Designing a minibinder for dynein light chain

Target, dynein light chain: MASAMPPAENMPEKKEKLEPQIKSVDMSEDMQAEAIEVAQEAMEKNTIEKDIAQHIKREFDQRKGATWHCIVGRNFGSFVTHETKHFIYFYLGHVAILLFKTQ

Starting binder: PPKYNENGKPLVPITIILYDKKTKEKRKFEYDVEKGKEFEVEIPFKGNTFVFVLPPKRPLKIIIIQ

In silico complex, binder last:
């Protein structure tokens, strides 16, 4: 009689939540937390940067009203005009995310 | 003077400037996009790819420096 223990497929590894690095901000603390939450969700559901940027922009339009803009890339500086208290630039994982509102 | 598309909708200019400090390379992109409509563009530049999702209601200028 043969008794084979199946190879231990380790318990599914818990996916670690990406931690943000806020680089520049003009935004309330509550809205900052919301931007980070939405970005974390966007990166969990999407792998393509275009889809990540679309998710964030559209979710913020829905929650906060138009008009939001989102730029995704790696390590960059920028100059944009934004509505006061409606600007955040942060890293999440290996991507940099710029999210800002204009009139 | 304002521009309009074939459906009579107003167009808004977007200018995107990408500048690489290391190589001194500069690329300028100009678009006329439908006012308030989501405009998306993906631009590869000097080893990086930038994704823009922009629905401007007014002229918009974005400068990216890496």
């Amino acid at each position: 009689m043969a008794s084979a223990m199946p190879p231990a497929e380790n318990m599914p590894e818990k996916k670690e939540k990406l931690e943000p690095q806020i680089k520049s901000v003009d935004m309330s603390e509550d809205m900052q937390a919301e931007a980070i939450e939405v970005a974390q969700e966007a990166m969990e559901k999407n792998t393509i940067e275009k889809d990540i940027a679309q998710h964030i922009k559209r979710e913020f339009d829905q929650r906060k009203g138009a008009t939001w803009h989102c730029i995704v890339g790696r390590n960059f500086g920028s100059f944009v005009t934004h509505e006061t208290k409606h600007f955040i630039y942060f890293y999440l994982g290996h991507v940099a995310i710029l999210l800002f509102k204009t009139q | 003077p304002p521009k309009y598309n074939e459906n009579g909708k107003p167009l808004v200019p977007i200018t995107i400037i990408l500048y690489d400090k290391k190589t001194k390379e500069k690329r300028k992109f100009e678009y006329d996009v439908e006012k308030g409509k989501e405009f998306e563009v993906e631009i590869p530049f000097k080893g990086n790819t930038f994704v823009f999702v922009l629905p401007p209601k007014r002229p918009l200028k974005i400068i990216i420096i890496q």

All structures and binding outcomes here are computed, not measured.

1. Would you keep or drop a design with proline in place of the binder's Val51? Drop it; predicted binding suffers greatly, and the starting binder remains the incumbent. Val51 sits in a strand, rests against target Glu49 and Lys50, and shares a backbone hydrogen bond with target Val72. Proline lacks a backbone NH and probably disrupts this pairing, though the mutant cannot be placed reliably.

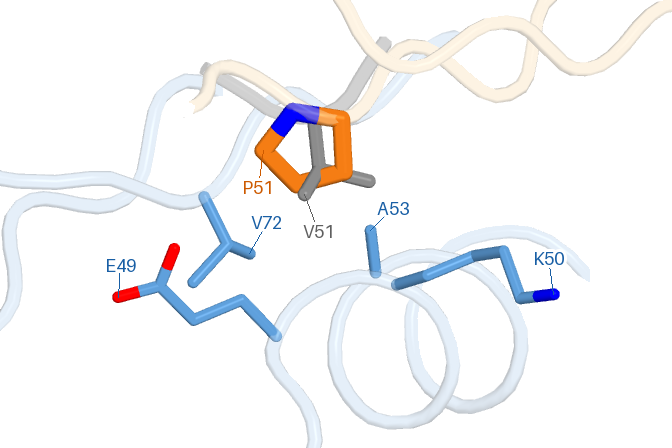
Proline (orange) in place of binder Val51 (gray), with target Glu49, Lys50 and Val72 (blue). Only one of the repeated predictions is pictured each time, with dashes for its possible hydrogen bonds; a bond that most other predictions lack is treated as absent in the text.

2. With aspartate in place of Val51 and phenylalanine in place of Pro55, is the binder stronger or weaker than the incumbent? Much weaker, by prediction. Asp51 keeps the backbone bond but brings negative charge near target Glu49. In the binder's loop, Phe55 still meets target Lys57, Thr67 and His69. Repulsion, added bulk or both could be responsible.

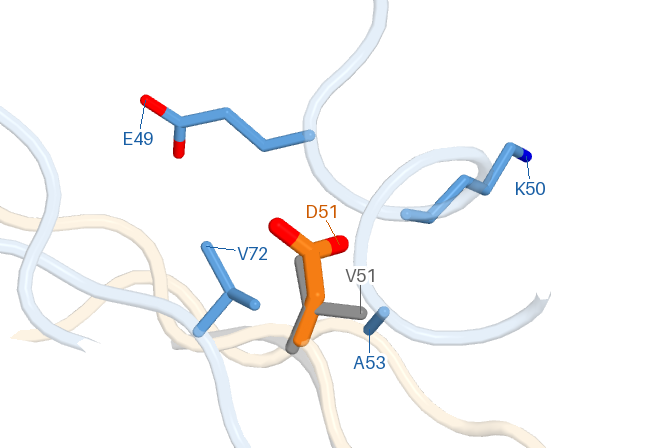
Aspartate in place of binder Val51, beside target Glu49 and Lys50.

3. Does a binder with leucine in place of Pro2 and glutamine in place of Asn48 hold the target more firmly? Yes, more firmly as modelled, and it becomes the incumbent. Loop position 2 makes no lasting contact either way. In the strand, Asn48 hydrogen-bonds to the backbone of target Arg74; the longer glutamine also reaches that of target Asn75. This may explain the gain, though the mutations arrive together.

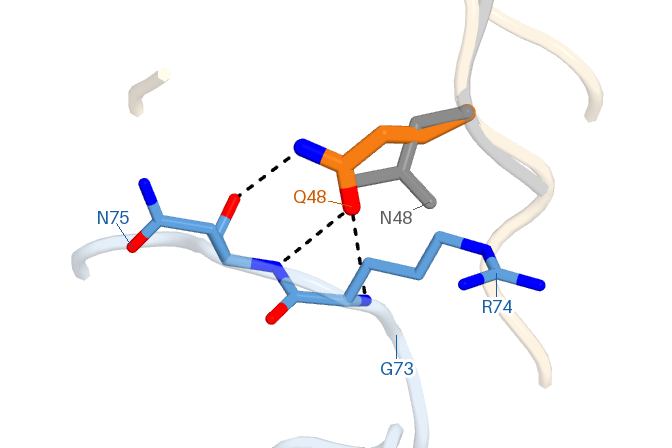
Glutamine in place of binder Asn48, beside target Arg74 and Asn75.

4. Does serine in place of Val51 weaken the binder? No, predicted binding is about equivalent, and the incumbent stays. Serine preserves the contacts with target Glu49, Lys50 and Val72. Binder Glu40 loses its salt bridge to target Arg58 and its packing against target Gln54, while binder Glu42 meets target Lys50, perhaps compensating.

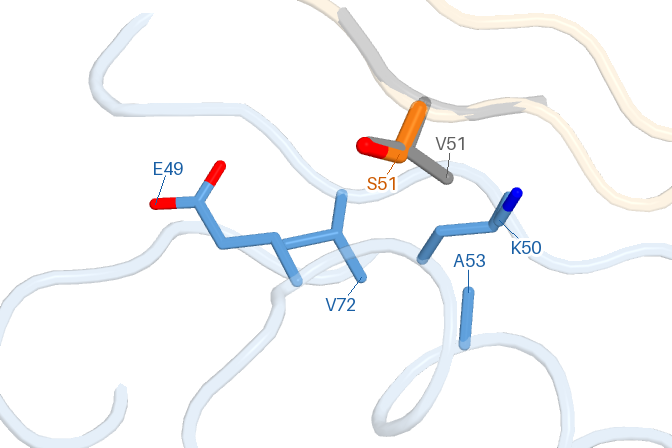
Serine in place of binder Val51, beside target Glu49, Lys50 and Val72.

5. True or false: asparagine in place of the binder's Gln48, with tyrosine in place of Phe50, favors binding. False; the pair is predicted to disfavor it strongly. Asn48 only grazes target Arg74, losing glutamine's hydrogen bonds. Tyr50 keeps the strand's contact with target Phe76 and adds target Gly73. The lost bonds are a plausible cause, but tyrosine's hydroxyl may also fit poorly.

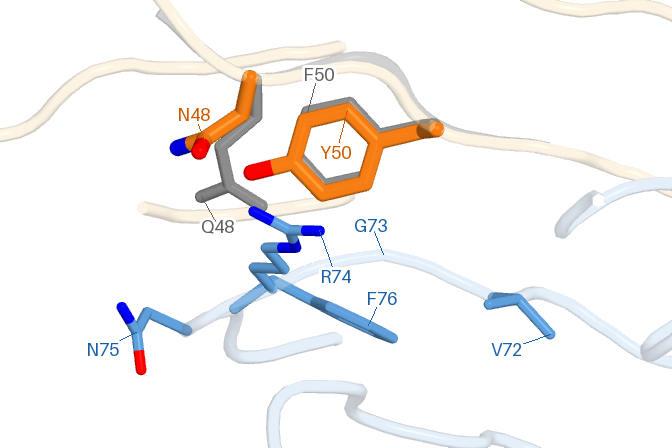
Asparagine and tyrosine in place of binder Gln48 and Phe50, beside target Gly73, Arg74 and Phe76.

6. Would you keep or drop valine in place of the binder's Ile62? Either way; computed binding hardly shifts, so the incumbent stands. On the binder's other interface strand, both residues nestle against target Ile71 and Val80, and binder Leu54 now touches that isoleucine too. A smaller branched hydrophobe apparently suffices.

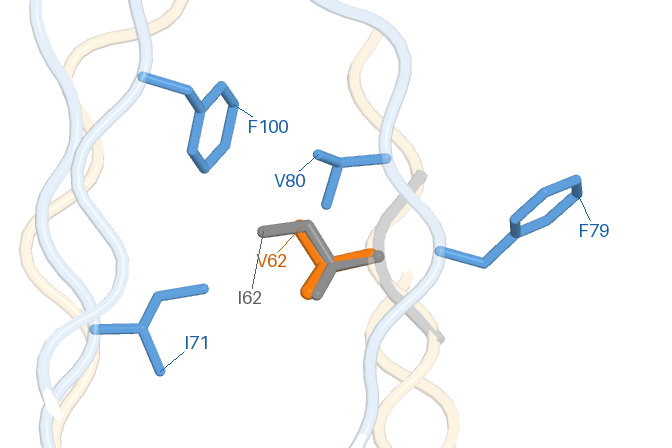
Valine in place of binder Ile62, beside target Ile71 and Val80.

7. Which describes the binder with phenylalanine in place of Gln66, stronger or weaker? Far weaker, in the prediction. This last residue only brushes target Asn75 before and after, so the contacts do not explain the loss.

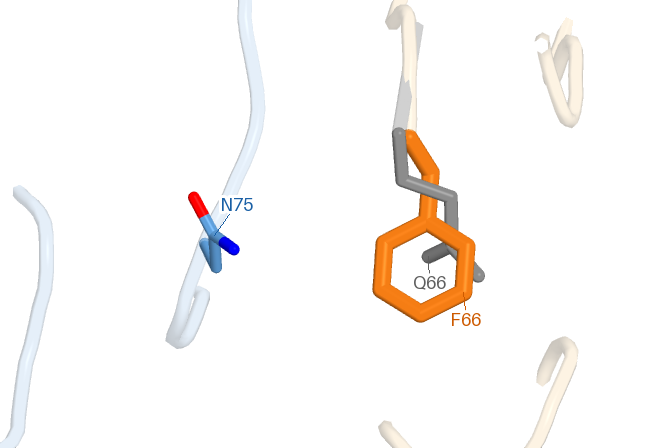
Phenylalanine in place of binder Gln66, beside target Asn75.

8. With threonine in place of Val51 and alanine in place of Pro56, does the binder grip more firmly? No, its modelled grip is much looser. Thr51 retains target Lys50 and Val72 but loses target Glu49, and Ala56 gives up a faint touch on target His69. Removing proline may also loosen the loop; the effects cannot be separated.

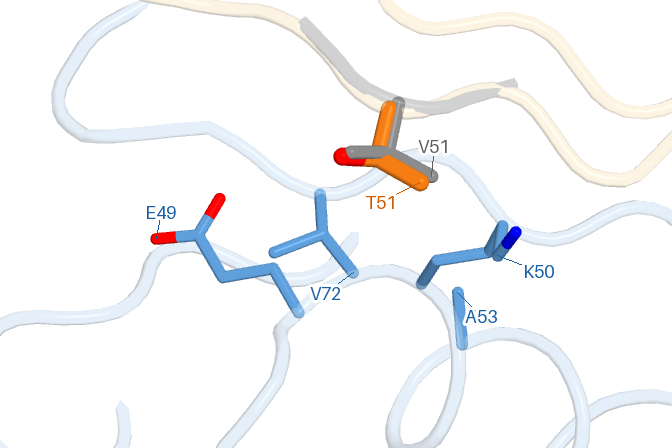
Threonine in place of binder Val51, beside target Glu49, Lys50 and Val72.

9. Do methionine in place of Gln48 and lysine in place of Phe50 weaken the binder? Yes, severely by prediction, and no dependable bound arrangement emerges. Methionine cannot reproduce glutamine's hydrogen bonds, and lysine would bring charge to a nonpolar contact with target Phe76. Either could be costly.

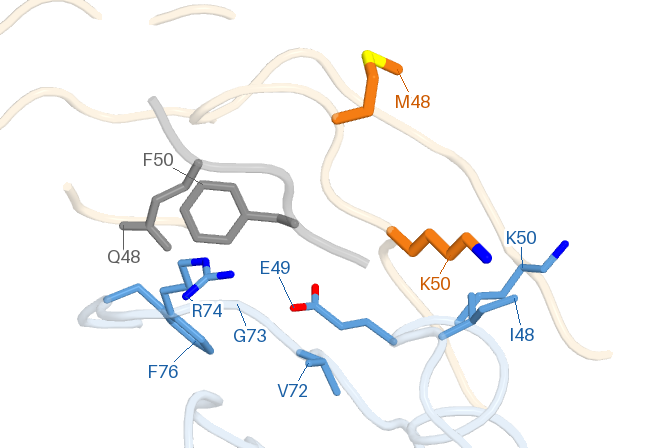
Methionine and lysine in place of binder Gln48 and Phe50, overlaid on the earlier pose near target Arg74 and Phe76.

10. True or false: isoleucine in place of the binder's Phe50, with tyrosine in place of Phe52, favors binding. False; expected binding falls sharply, and the binder's placement is uncertain. The original rings lie against target Phe76 and Ile71, respectively. Branching near the backbone or an added hydroxyl may upset this hydrophobic fit.

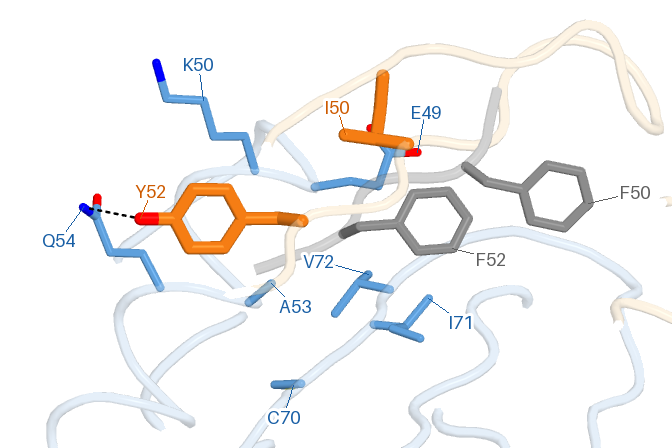
Isoleucine and tyrosine in place of binder Phe50 and Phe52, near target Ile71 and Val72.

11. Would you keep a binder with asparagine in place of Gln48 and serine in place of Val51? Drop it; predicted binding suffers. Asn48 bonds to the backbone of target Arg74 but misses target Asn75, while the other contacts shift as in design 4. Since serine alone is neutral, shortening residue 48 is the likelier cause.

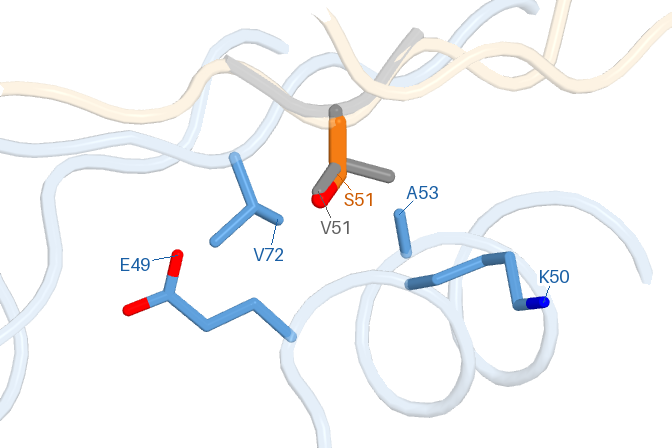
Serine in place of binder Val51, near target Glu49, Lys50 and Val72.

12. Is the binder stronger or weaker with threonine in place of Pro55? Stronger, as computed, and this design becomes the incumbent. Proline simply rests against target Lys57, Thr67 and His69. Threonine still touches that Thr67, but hydrogen-bonds to the lysine and, through its backbone, to the histidine, which binder Leu60 now also meets. A small hydroxyl side chain seems to suit this polar patch.

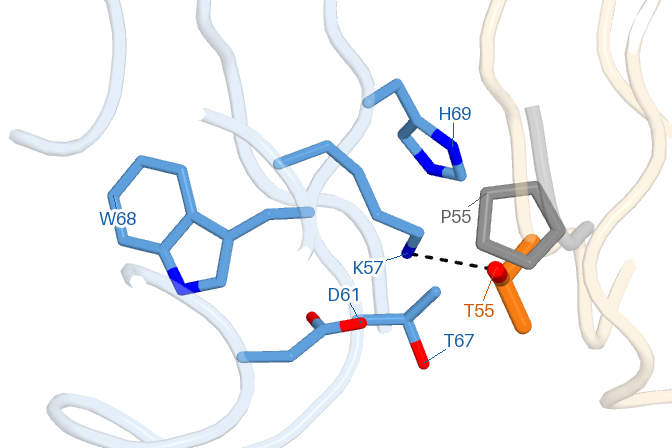
Threonine in place of binder Pro55, beside target Lys57, Thr67 and His69.

13. Does isoleucine in place of the binder's Thr55 leave the target bound more firmly? No, far less firmly in the model. The backbone bond to target His69 survives, but the hydrogen bond to target Lys57 disappears, as does binder Leu60's contact with the histidine. Both side chains are branched, which suggests that the hydroxyl or smaller size matters.

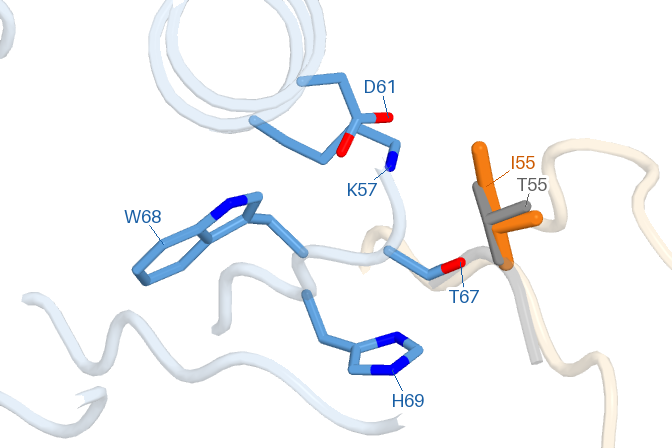
Isoleucine in place of binder Thr55, beside target Lys57, Thr67 and His69.

14. Does leucine in place of the binder's own Lys57 weaken binding? No, it is predicted to be about equivalent, and lysine stays. This loop lysine skims target Ala66, Thr67 and Gln103, whereas leucine settles against the latter two. Binder Thr55 trades packing for a backbone hydrogen bond to target Thr67. Closer contact here evidently brings little net benefit.

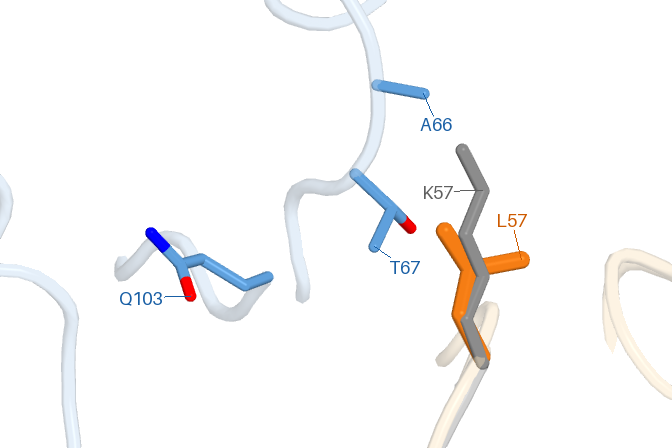
Leucine in place of binder Lys57, beside target Ala66, Thr67 and Gln103.

15. True or false: serine in place of the binder's Ile63 favors binding. False; modelled binding is essentially unaffected, and the incumbent remains. Both residues touch target Phe79 and pair with its backbone, so this strand position probably depends little on its side chain.

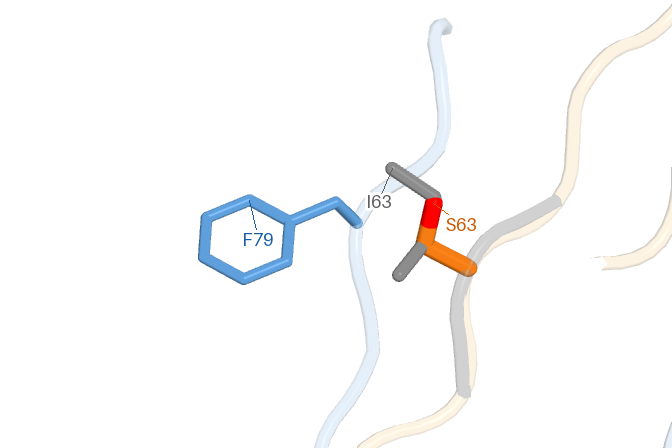
Serine in place of binder Ile63, beside target Phe79.

16. Would you keep a binder with isoleucine in place of Pro44 and serine in place of Thr55? Either way; predicted binding scarcely moves, and neither mutation carries forward. Strand position 44 has no stable target contact in either form. Ser55 hydrogen-bonds to target Lys57, Thr67 and His69, and binder Pro56 and Arg58 gain contacts. Binder Gln48, however, loses its hold on target Arg74 and Asn75, so gains and losses may cancel.

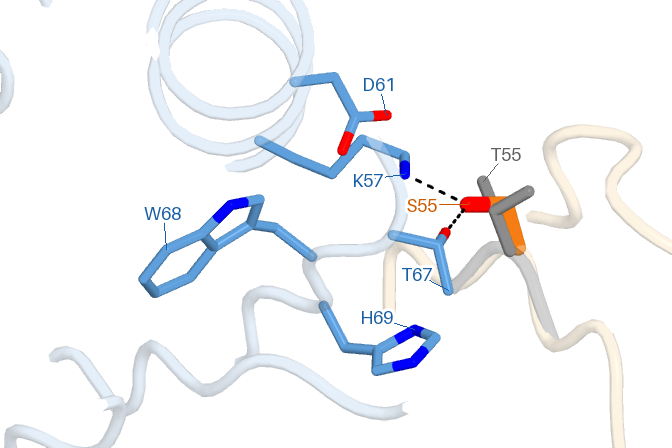
Serine in place of binder Thr55, beside target Lys57, Thr67 and His69.

17. Is the binder stronger or weaker with leucine in place of Phe50? Neither; computed binding is comparable, and phenylalanine stays. Leucine also leans on target Phe76, while binder Gln66 gains contact with target Asn75. An aromatic ring appears dispensable here.

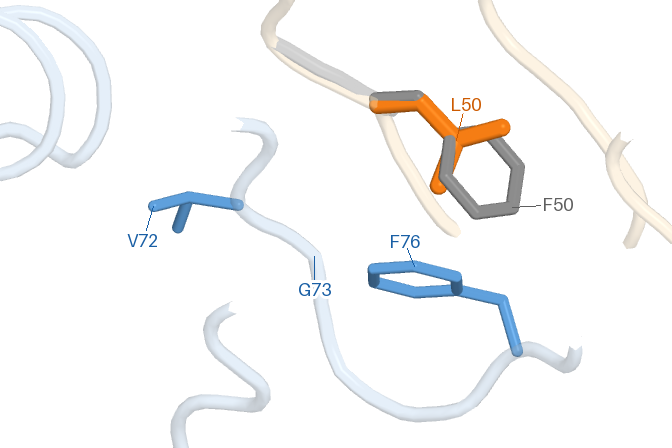
Leucine in place of binder Phe50, beside target Gly73 and Phe76.

18. Does proline in place of Gln48 give the binder a firmer hold? No, the predicted hold is far weaker, with no trustworthy placement. Proline lacks the side-chain amide that bonds to target Arg74 and Asn75, and it may also distort the strand.

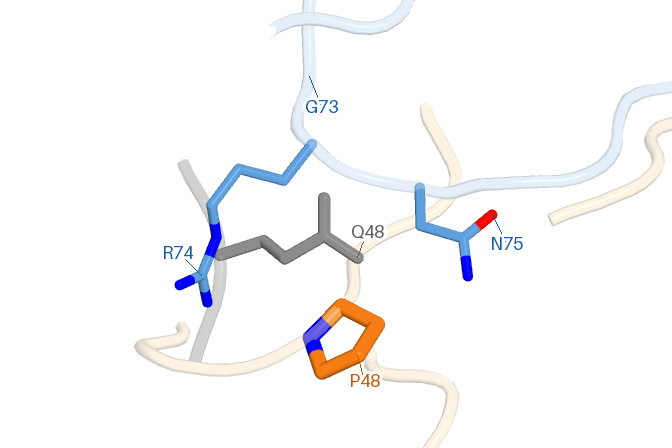
Proline in place of binder Gln48, overlaid on the earlier pose near target Arg74 and Asn75.

The best overall is design 12, with leucine in place of Pro2, glutamine in place of Asn48 and threonine in place of Pro55. It is predicted to bind far better than the starting binder, with a confidently modelled interface.

Final binder: PLKYNENGKPLVPITIILYDKKTKEKRKFEYDVEKGKEFEVEIPFKGQTFVFVLTPKRPLKIIIIQ

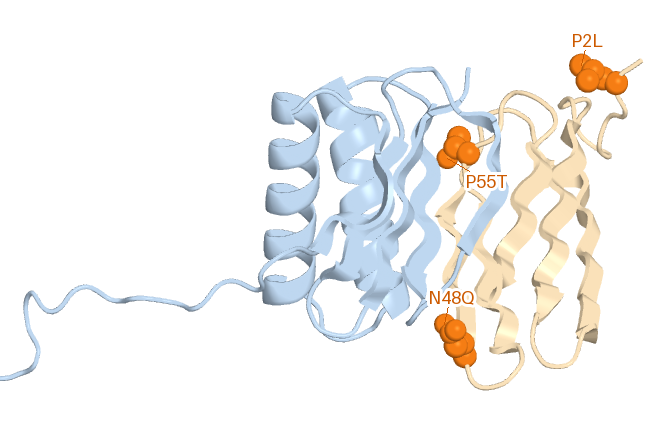
The final complex, with the target pale blue, the binder pale orange and the mutated side chains as orange spheres.

The predictions favor two binder strands that pair with the target's backbone: Val51 and Val53 with target Val72 and Cys70, and Ile63 and Ile65 with target Phe79 and Gly77. Hydrophobic binder residues 50, 52, 62 and 64 cover target Ile71, Phe76 and Val80. Binder Glu38 and Glu40, never mutated here, add polar contacts with Arg58 and Gln54 on the target's helix. Taken singly, leucine at binder position 50, valine at 62 and serine at 51 or 63 are tolerated.

At the ends of the strand containing Val51, the predictions favor hydrogen bonding: glutamine at binder position 48 to reach the target's backbone, and a small hydroxyl residue at 55 to meet target Lys57. They argue against proline at binder positions 48 and 51, isoleucine at 55 and phenylalanine at 66. Lysine at 50 and aspartate at 51 also look unwise, though each appears only alongside another mutation.